Scientist: The site on this Cyanovirin-N domain-containing protein from Oscillatoriales is mostly strands, where greasy side chains lie among polar ones. How can a nanobody cover the first kind without stranding the second?

Target: MNKMTKLGNILKKTMKLMSLLALIFSLYQFPALAGDFSKTCKNISLENETIVEAQCKRISGNFVPAAVNLNNCIENRNGGLRFGGDKFIFTCKPPLLYDETGLTASCRNYDGNYVPSLLNLDEGITNNDGLLECD

Starting nanobody: QVQLVESGGGLVQAGGSLRLSCAASRSISPYTLMGWYRQAPGKQRELVADILFTGMTKYADSVKGRFTIARDNAKNTAYLQMNSLKPEDTAVYYCNARNLFGDIGDLWGQGTQVTVSS

This is the structural model for those sequences.
């Protein structure tokens, strides 16, 4: 009967509730959405230039300390901060958070000039049951 | 040296609107963050709104939904549209510019008075 393996289990949850997005929003049934960590984390700060620290909500509802090193998942490509690479800190300075989720820095482009850049951290950081992870 | 000059203040009745302007004497491109602060008599200067070089904005909770900040880099000008004004918005409003990434100190305007009568 349950031929759909693990995918079938996920779809069963969602298909039973074809109603609105408020689709029985149960804090205990939904992990944080991919990206958008700021919706389930608070007290977000940037430490030591590359470490995002926050208090992040677990599926249980408890807030726990969490951190992620942005230098392991953000690159500078031609003066632009981007997820999917690493080592941005060596060519971007100084990194700052604007409004908790905007990573901004002056980054070196291919011409050797430093230009301002902004990356929305909600585009690539996820709170996974109290653990901050780059996507 | 860049100078900031505020204008657009004045006396307005509660519920009214004002538009403040902050004109810079030279290019504002080195100033990655521009903002408006206000200070009422006997109180500390407080942030009202600021805007990054990208257009990303931040507002004080007390003005969110009523005030809108904008910048026009071609005109070297920042604006604060203030709607639904309240007597508690009465203050001197100051324009500020800073470079988040360099050693250039903040620039401040001389201020423009906003008075909201009840």
């Amino acid at each position: 009967m349950n031929k759909m393996t693990k995918l079938g289990n996920i779809l069963k949850k969602t298909m039973k509730l074809m109603s609105l997005l408020a689709l029985i929003f149960s804090l205990y049934q939904f992990p944080a959405l991919a990206g958008d960590f700021s919706k389930t984390c608070k007290n977000i700060s940037l430490e030591n230039e590359t470490i995002v620290e926050a208090q992040c909500k677990r599926i249980s509802g408890n807030f726990v300390p969490a951190a992620v090193n942005l230098n392991n998942c953000i690159e500078n490509r031609n003066g632009g901060l981007r997820f999917g690479g690493d080592k941005f800190i060596f060519t971007c300075k100084p990194p700052l958070l604007y409004d908790e989720t905007g990573l901004t820095a002056s980054c070196r482009n291919y011409d050797g000039n430093y230009v301002p850049s902004l990356l929305n951290l909600d585009e690539g950081i996820t709170n996974n049951d109290g653990l901050l992870e780059c996507d | 040296q860049v100078q900031l000059v505020e204008s657009g203040g004045g006396l307005v009745q509660a519920g009214g609107s004002l538009r403040l302007s902050c004109a810079a004497s030279r290019s504002i491109s080195p100033y990655t963050l521009m903002g408006w602060y206000r200070q009422a008599p006997g109180k500390q200067r407080e942030l009202v709104a600021d805007i990054l070089f990208t257009g990303m904005t931040k507002y004080a909770d007390s003005v969110k939904g009523r005030f809108t900040i904008a910048r026009d880099n071609a005109k070297n000008t920042a604006y604060l549209q203030m709607n639904s004004l309240k007597p508690e918005d009465t203050a001197v409003y100051y324009c500020n510019a800073r470079n988040l990434f360099g050693d250039i100190g903040d620039l401040w305007g001389q201020g423009t008075q906003v008075t909201v009568s009840s």

Colleague: Everything we can say about that, structures and outcomes alike, is computed rather than measured. Numbering runs sequentially along each chain, not by an antibody scheme. Each candidate is compared with the template, the best design so far.

Scientist: What about T32→V + D50→I + M56→W + F101→L?

Colleague: T32 in CDR1 touches target P116. In CDR2, D50 and M56 hydrogen-bond to and lie against target Y98, and M56 also meets target L118. F101 in CDR3 covers target P94, T104, A105, S106 and P116. This candidate ranks far worse. No reliable pose emerges, and the blame cannot be assigned to one replacement.

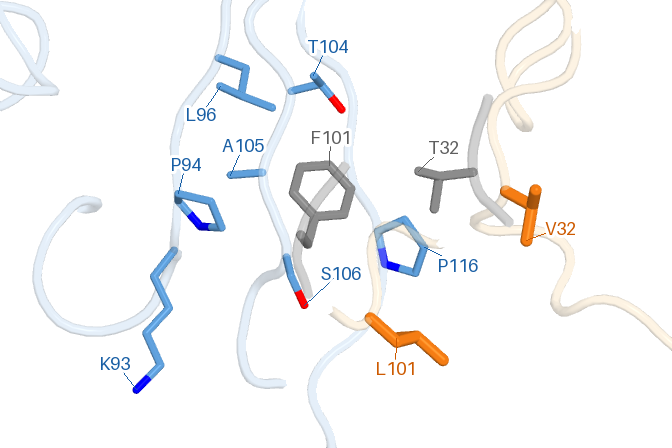
F101→L and T32→V overlaid on the template's pose, with old side chains gray, new ones orange and target residues, including T104 and P116, blue. These views use one predicted model apiece and draw its polar contacts as dashes; the text goes by what most predictions agree on, which may be fewer bonds.

Scientist: And F101→V alone?

Colleague: Giving up the ring that spans that patch makes a far poorer predicted binder, with no dependable placement. Valine is probably too short to cover the surface.

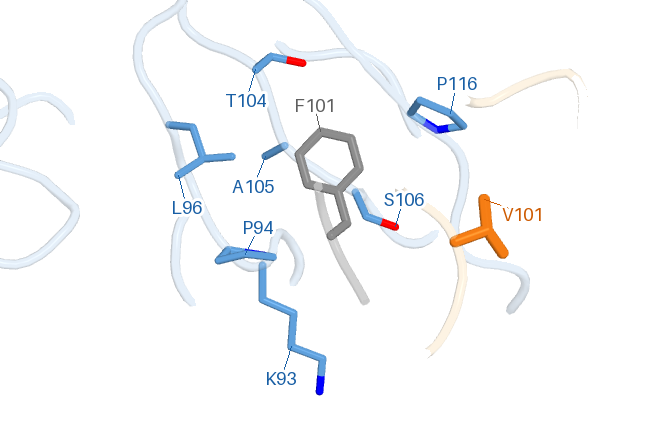
F101→V overlaid on the template's pose, near target T104, A105 and P116.

Scientist: What does L100→M do next door?

Colleague: Binder L100 rests on target L96. Methionine underperforms badly in silico, leaving the pose uncertain. It is still greasy, so leucine's branched shape may matter.

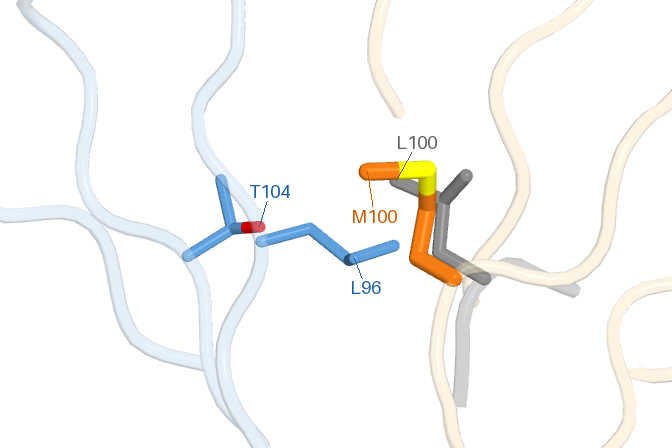
L100→M beside target L96 and T104.

Scientist: How about L100→Q?

Colleague: This changes the same contact with target L96 and is predicted to be very harmful. The binder finds no convincing position; a polar amide plausibly makes a poor partner for leucine.

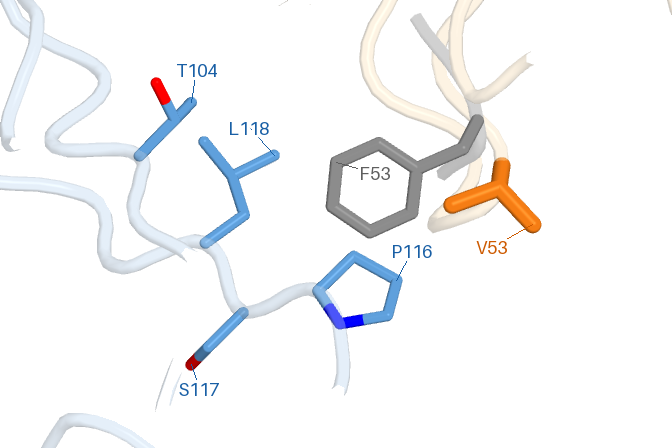
F53→V, a separate replacement, beside target P116, S117 and L118.

Scientist: Wait, F53→V comes before L100→Q in the order of candidates. How does it fare?

Colleague: F53 in CDR2 lies against target P116 and S117. Valine ranks far worse, without a trustworthy pose. Aromatic rings stack well on proline, which may be what is lost. Neither it nor the following L100→Q displaces the starting template.

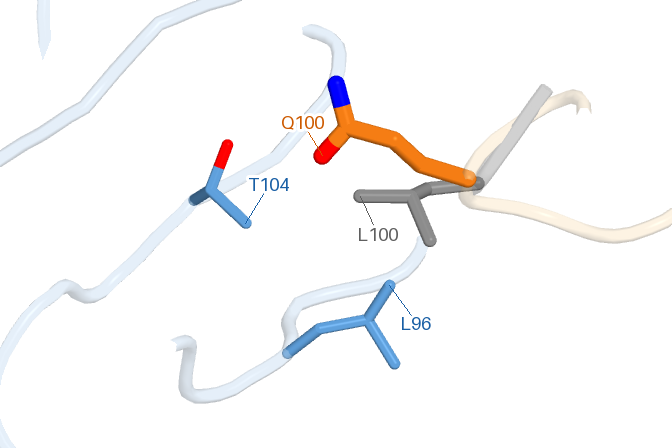
L100→Q overlaid on the template's pose, near target L96 and T104.

Scientist: What happens with T57→A?

Colleague: T57 in CDR2 only grazes target Y98 and D99. The candidate outperforms the template in silico and takes its place. Alanine is just as peripheral, but binder M56 now reaches target G102. The loop may settle differently, though the contacts at 57 don't explain the gain.

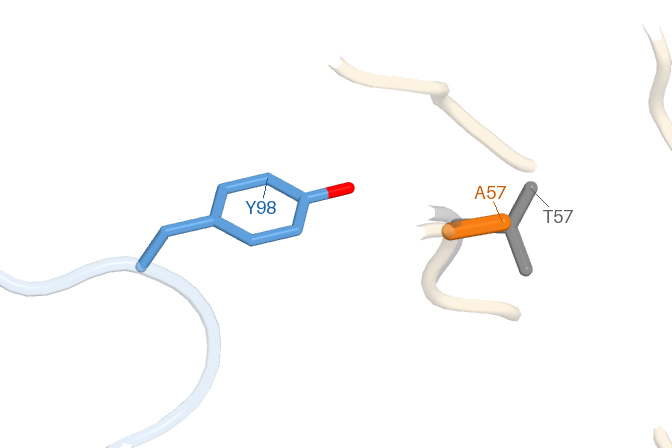
T57→A near target Y98.

Scientist: With A57 carried forward, what about L52→I?

Colleague: L52 in CDR2 sits against target Y98 and L118. The isomer is a poorer predicted binder. It keeps both partners and adds target T104, but binder T54 loses target L118. Branching nearer the backbone may disturb that neighbor.

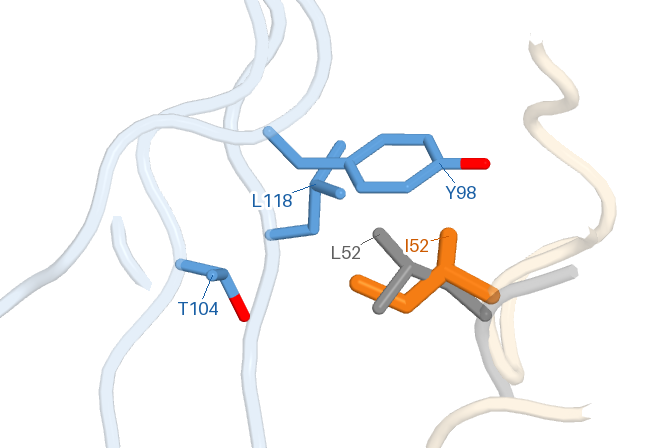
L52→I among target Y98, T104 and L118.

Scientist: And T54→I?

Colleague: T54, also in CDR2, leans on target L118. Replacing it is predicted to be very harmful, and the pose becomes unreliable. Perhaps isoleucine is too bulky, or the loop needs threonine's hydroxyl.

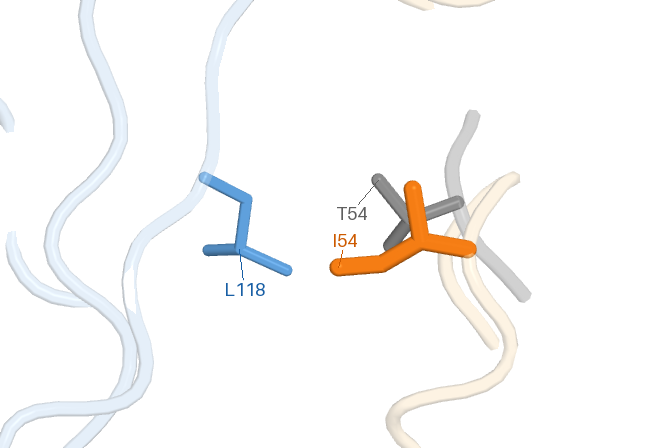
T54→I beside target L118.

Scientist: What about F101→Y?

Colleague: In this template, F101 covers its original patch plus target L96. Tyrosine ranks far worse and yields no credible pose. Its hydroxyl may be costly to bury there.

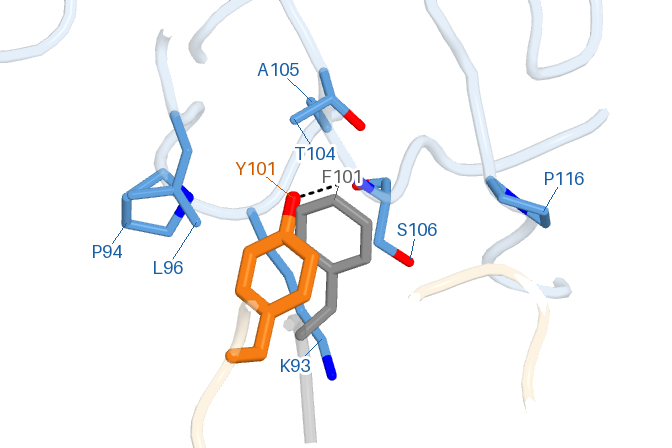
F101→Y near target P94, L96, T104 and P116.

Scientist: How does L52→N fare?

Colleague: Removing the leucine from target Y98 and L118 this way gives a far poorer predicted binder. Its placement is uncertain, but a short polar amide probably cannot cover those hydrophobic side chains.

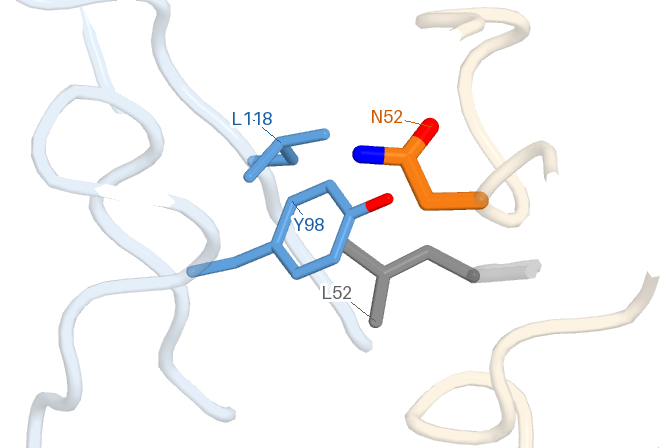
L52→N beside target Y98 and L118.

Scientist: Consider T32→S + L33→Y + D50→S + F101→W.

Colleague: T32 touches target P116, its CDR1 neighbor L33 touches target Y98, D50 hydrogen-bonds to that tyrosine, and F101 covers the patch around target T104. The combination underperforms severely in silico, with no settled pose. Lost hydrogen bonding or crowding by larger rings could contribute, but neither is isolated.

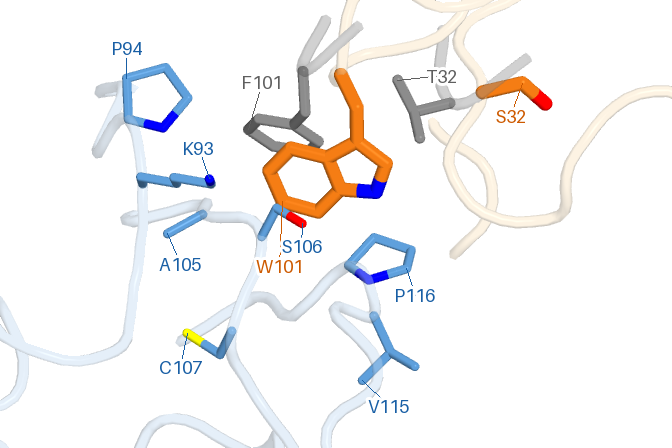
F101→W and T32→S overlaid on the template's pose, near target P94, S106 and P116.

Scientist: What about M56→W by itself?

Colleague: M56 contacts target Y98, G102 and L118. Tryptophan is predicted to be helpful and joins the template. It keeps those partners, reaches target D99 and N120, and hydrogen-bonds to D99. A broad ring with an NH donor seems to suit this mixed surface, although the first candidate's result hides that.

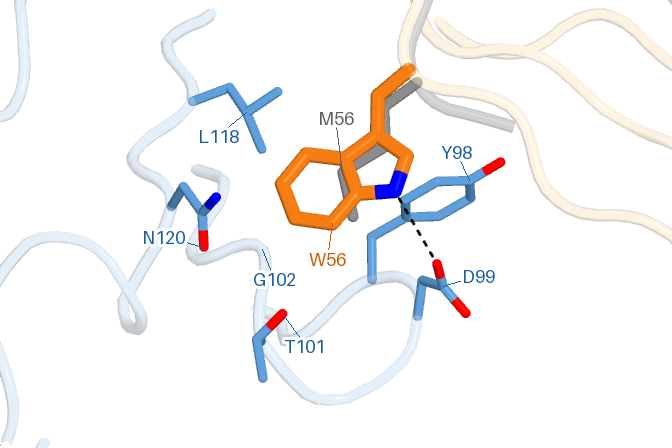
M56→W among target Y98, D99, L118 and N120.

Scientist: With W56 in place, what does L52→Y do?

Colleague: L52 still bridges target Y98 and L118. This candidate ranks worse. Tyrosine hydrogen-bonds to target T104 and keeps L118, but leaves Y98. Although binder W56 gains target T101, binder D50, F53 and T54 lose their packing against target Y98, S117 and L118, respectively. The new bond apparently cannot repay that disruption.

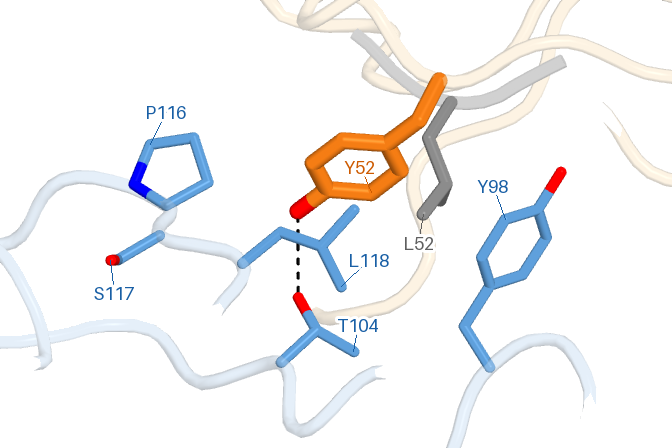
L52→Y among target Y98, T104 and L118.

Scientist: And P30→S + L52→Y + F101→L + G102→I?

Colleague: Binder P30 in CDR1 and binder G102 in CDR3 make no persistent target contact. L52 has the same partners, and F101 now covers target T104, A105, S106 and P116. The combination is a better predicted binder and becomes the template.

Y52 hydrogen-bonds to target T104 while holding both Y98 and L118. L101 meets target L96, T104, A105 and P116, and binder L100 gains target Y98. S30 and I102 still lack steady contacts. Binder F53 loses target S117, and binder K58 loses its backbone hydrogen bond to target Y98. The smaller residue at 101 may make room for tyrosine, since both touch target T104, but no single replacement can take the credit.

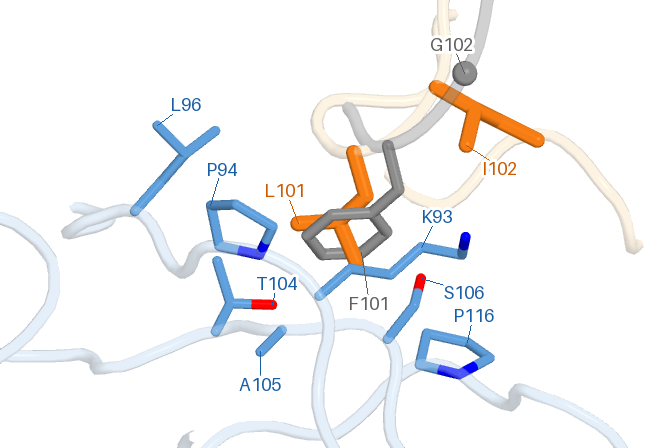
Binder F101→L and G102→I near target L96, T104 and P116.

Scientist: What about F53→L?

Colleague: F53 now rests on target P116 alone. Leucine ranks far worse. It still touches the proline, but binder T54 loses target L118. As with valine, an aliphatic side chain seems unable to stand in for the ring.

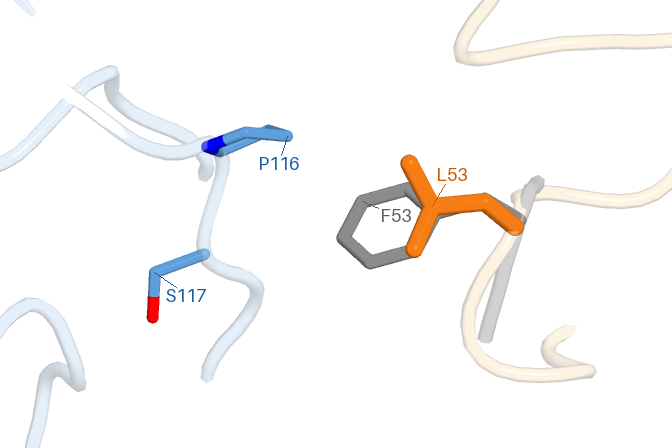
F53→L beside target P116 and S117.

Scientist: Which design is best overall?

Colleague: The one carrying P30→S + L52→Y + M56→W + T57→A + F101→L + G102→I. It ranks far better than the start, and its predicted interface is confident.

Final nanobody: QVQLVESGGGLVQAGGSLRLSCAASRSISSYTLMGWYRQAPGKQRELVADIYFTGWAKYADSVKGRFTIARDNAKNTAYLQMNSLKPEDTAVYYCNARNLLIDIGDLWGQGTQVTVSS

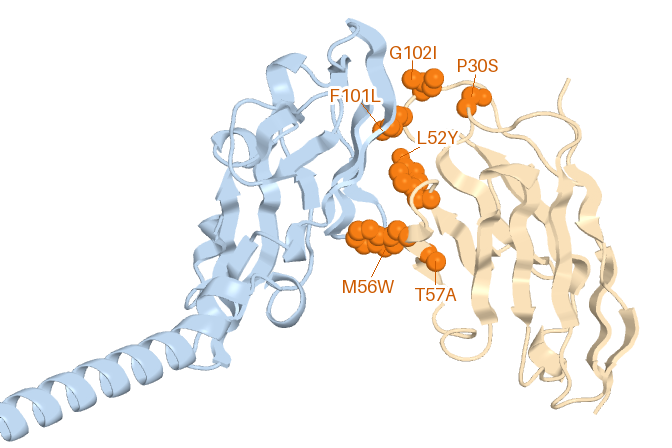
The final complex, with the target pale blue, the binder pale orange and side chains that differ from the start as orange spheres.

Scientist: So what does this target want?

Colleague: The predictions favor surrounding target Y98 and L118, chiefly with CDR2: D50 for hydrogen bonding, small T54 against the leucine, and broad W56 reaching target D99, with alanine beside it at 57. They also favor aromatic F53 on target P116 and leucine at binder position 100. Positions 52 and 101 need well-fitted hydrophobic surface, and tyrosine and leucine there improve the ranking only in the combination that includes S30 and I102. The predictions discourage valine or leucine at 53, isoleucine at 52 or 54, polar amides at 52 or 100, methionine at 100, and valine or tyrosine at 101.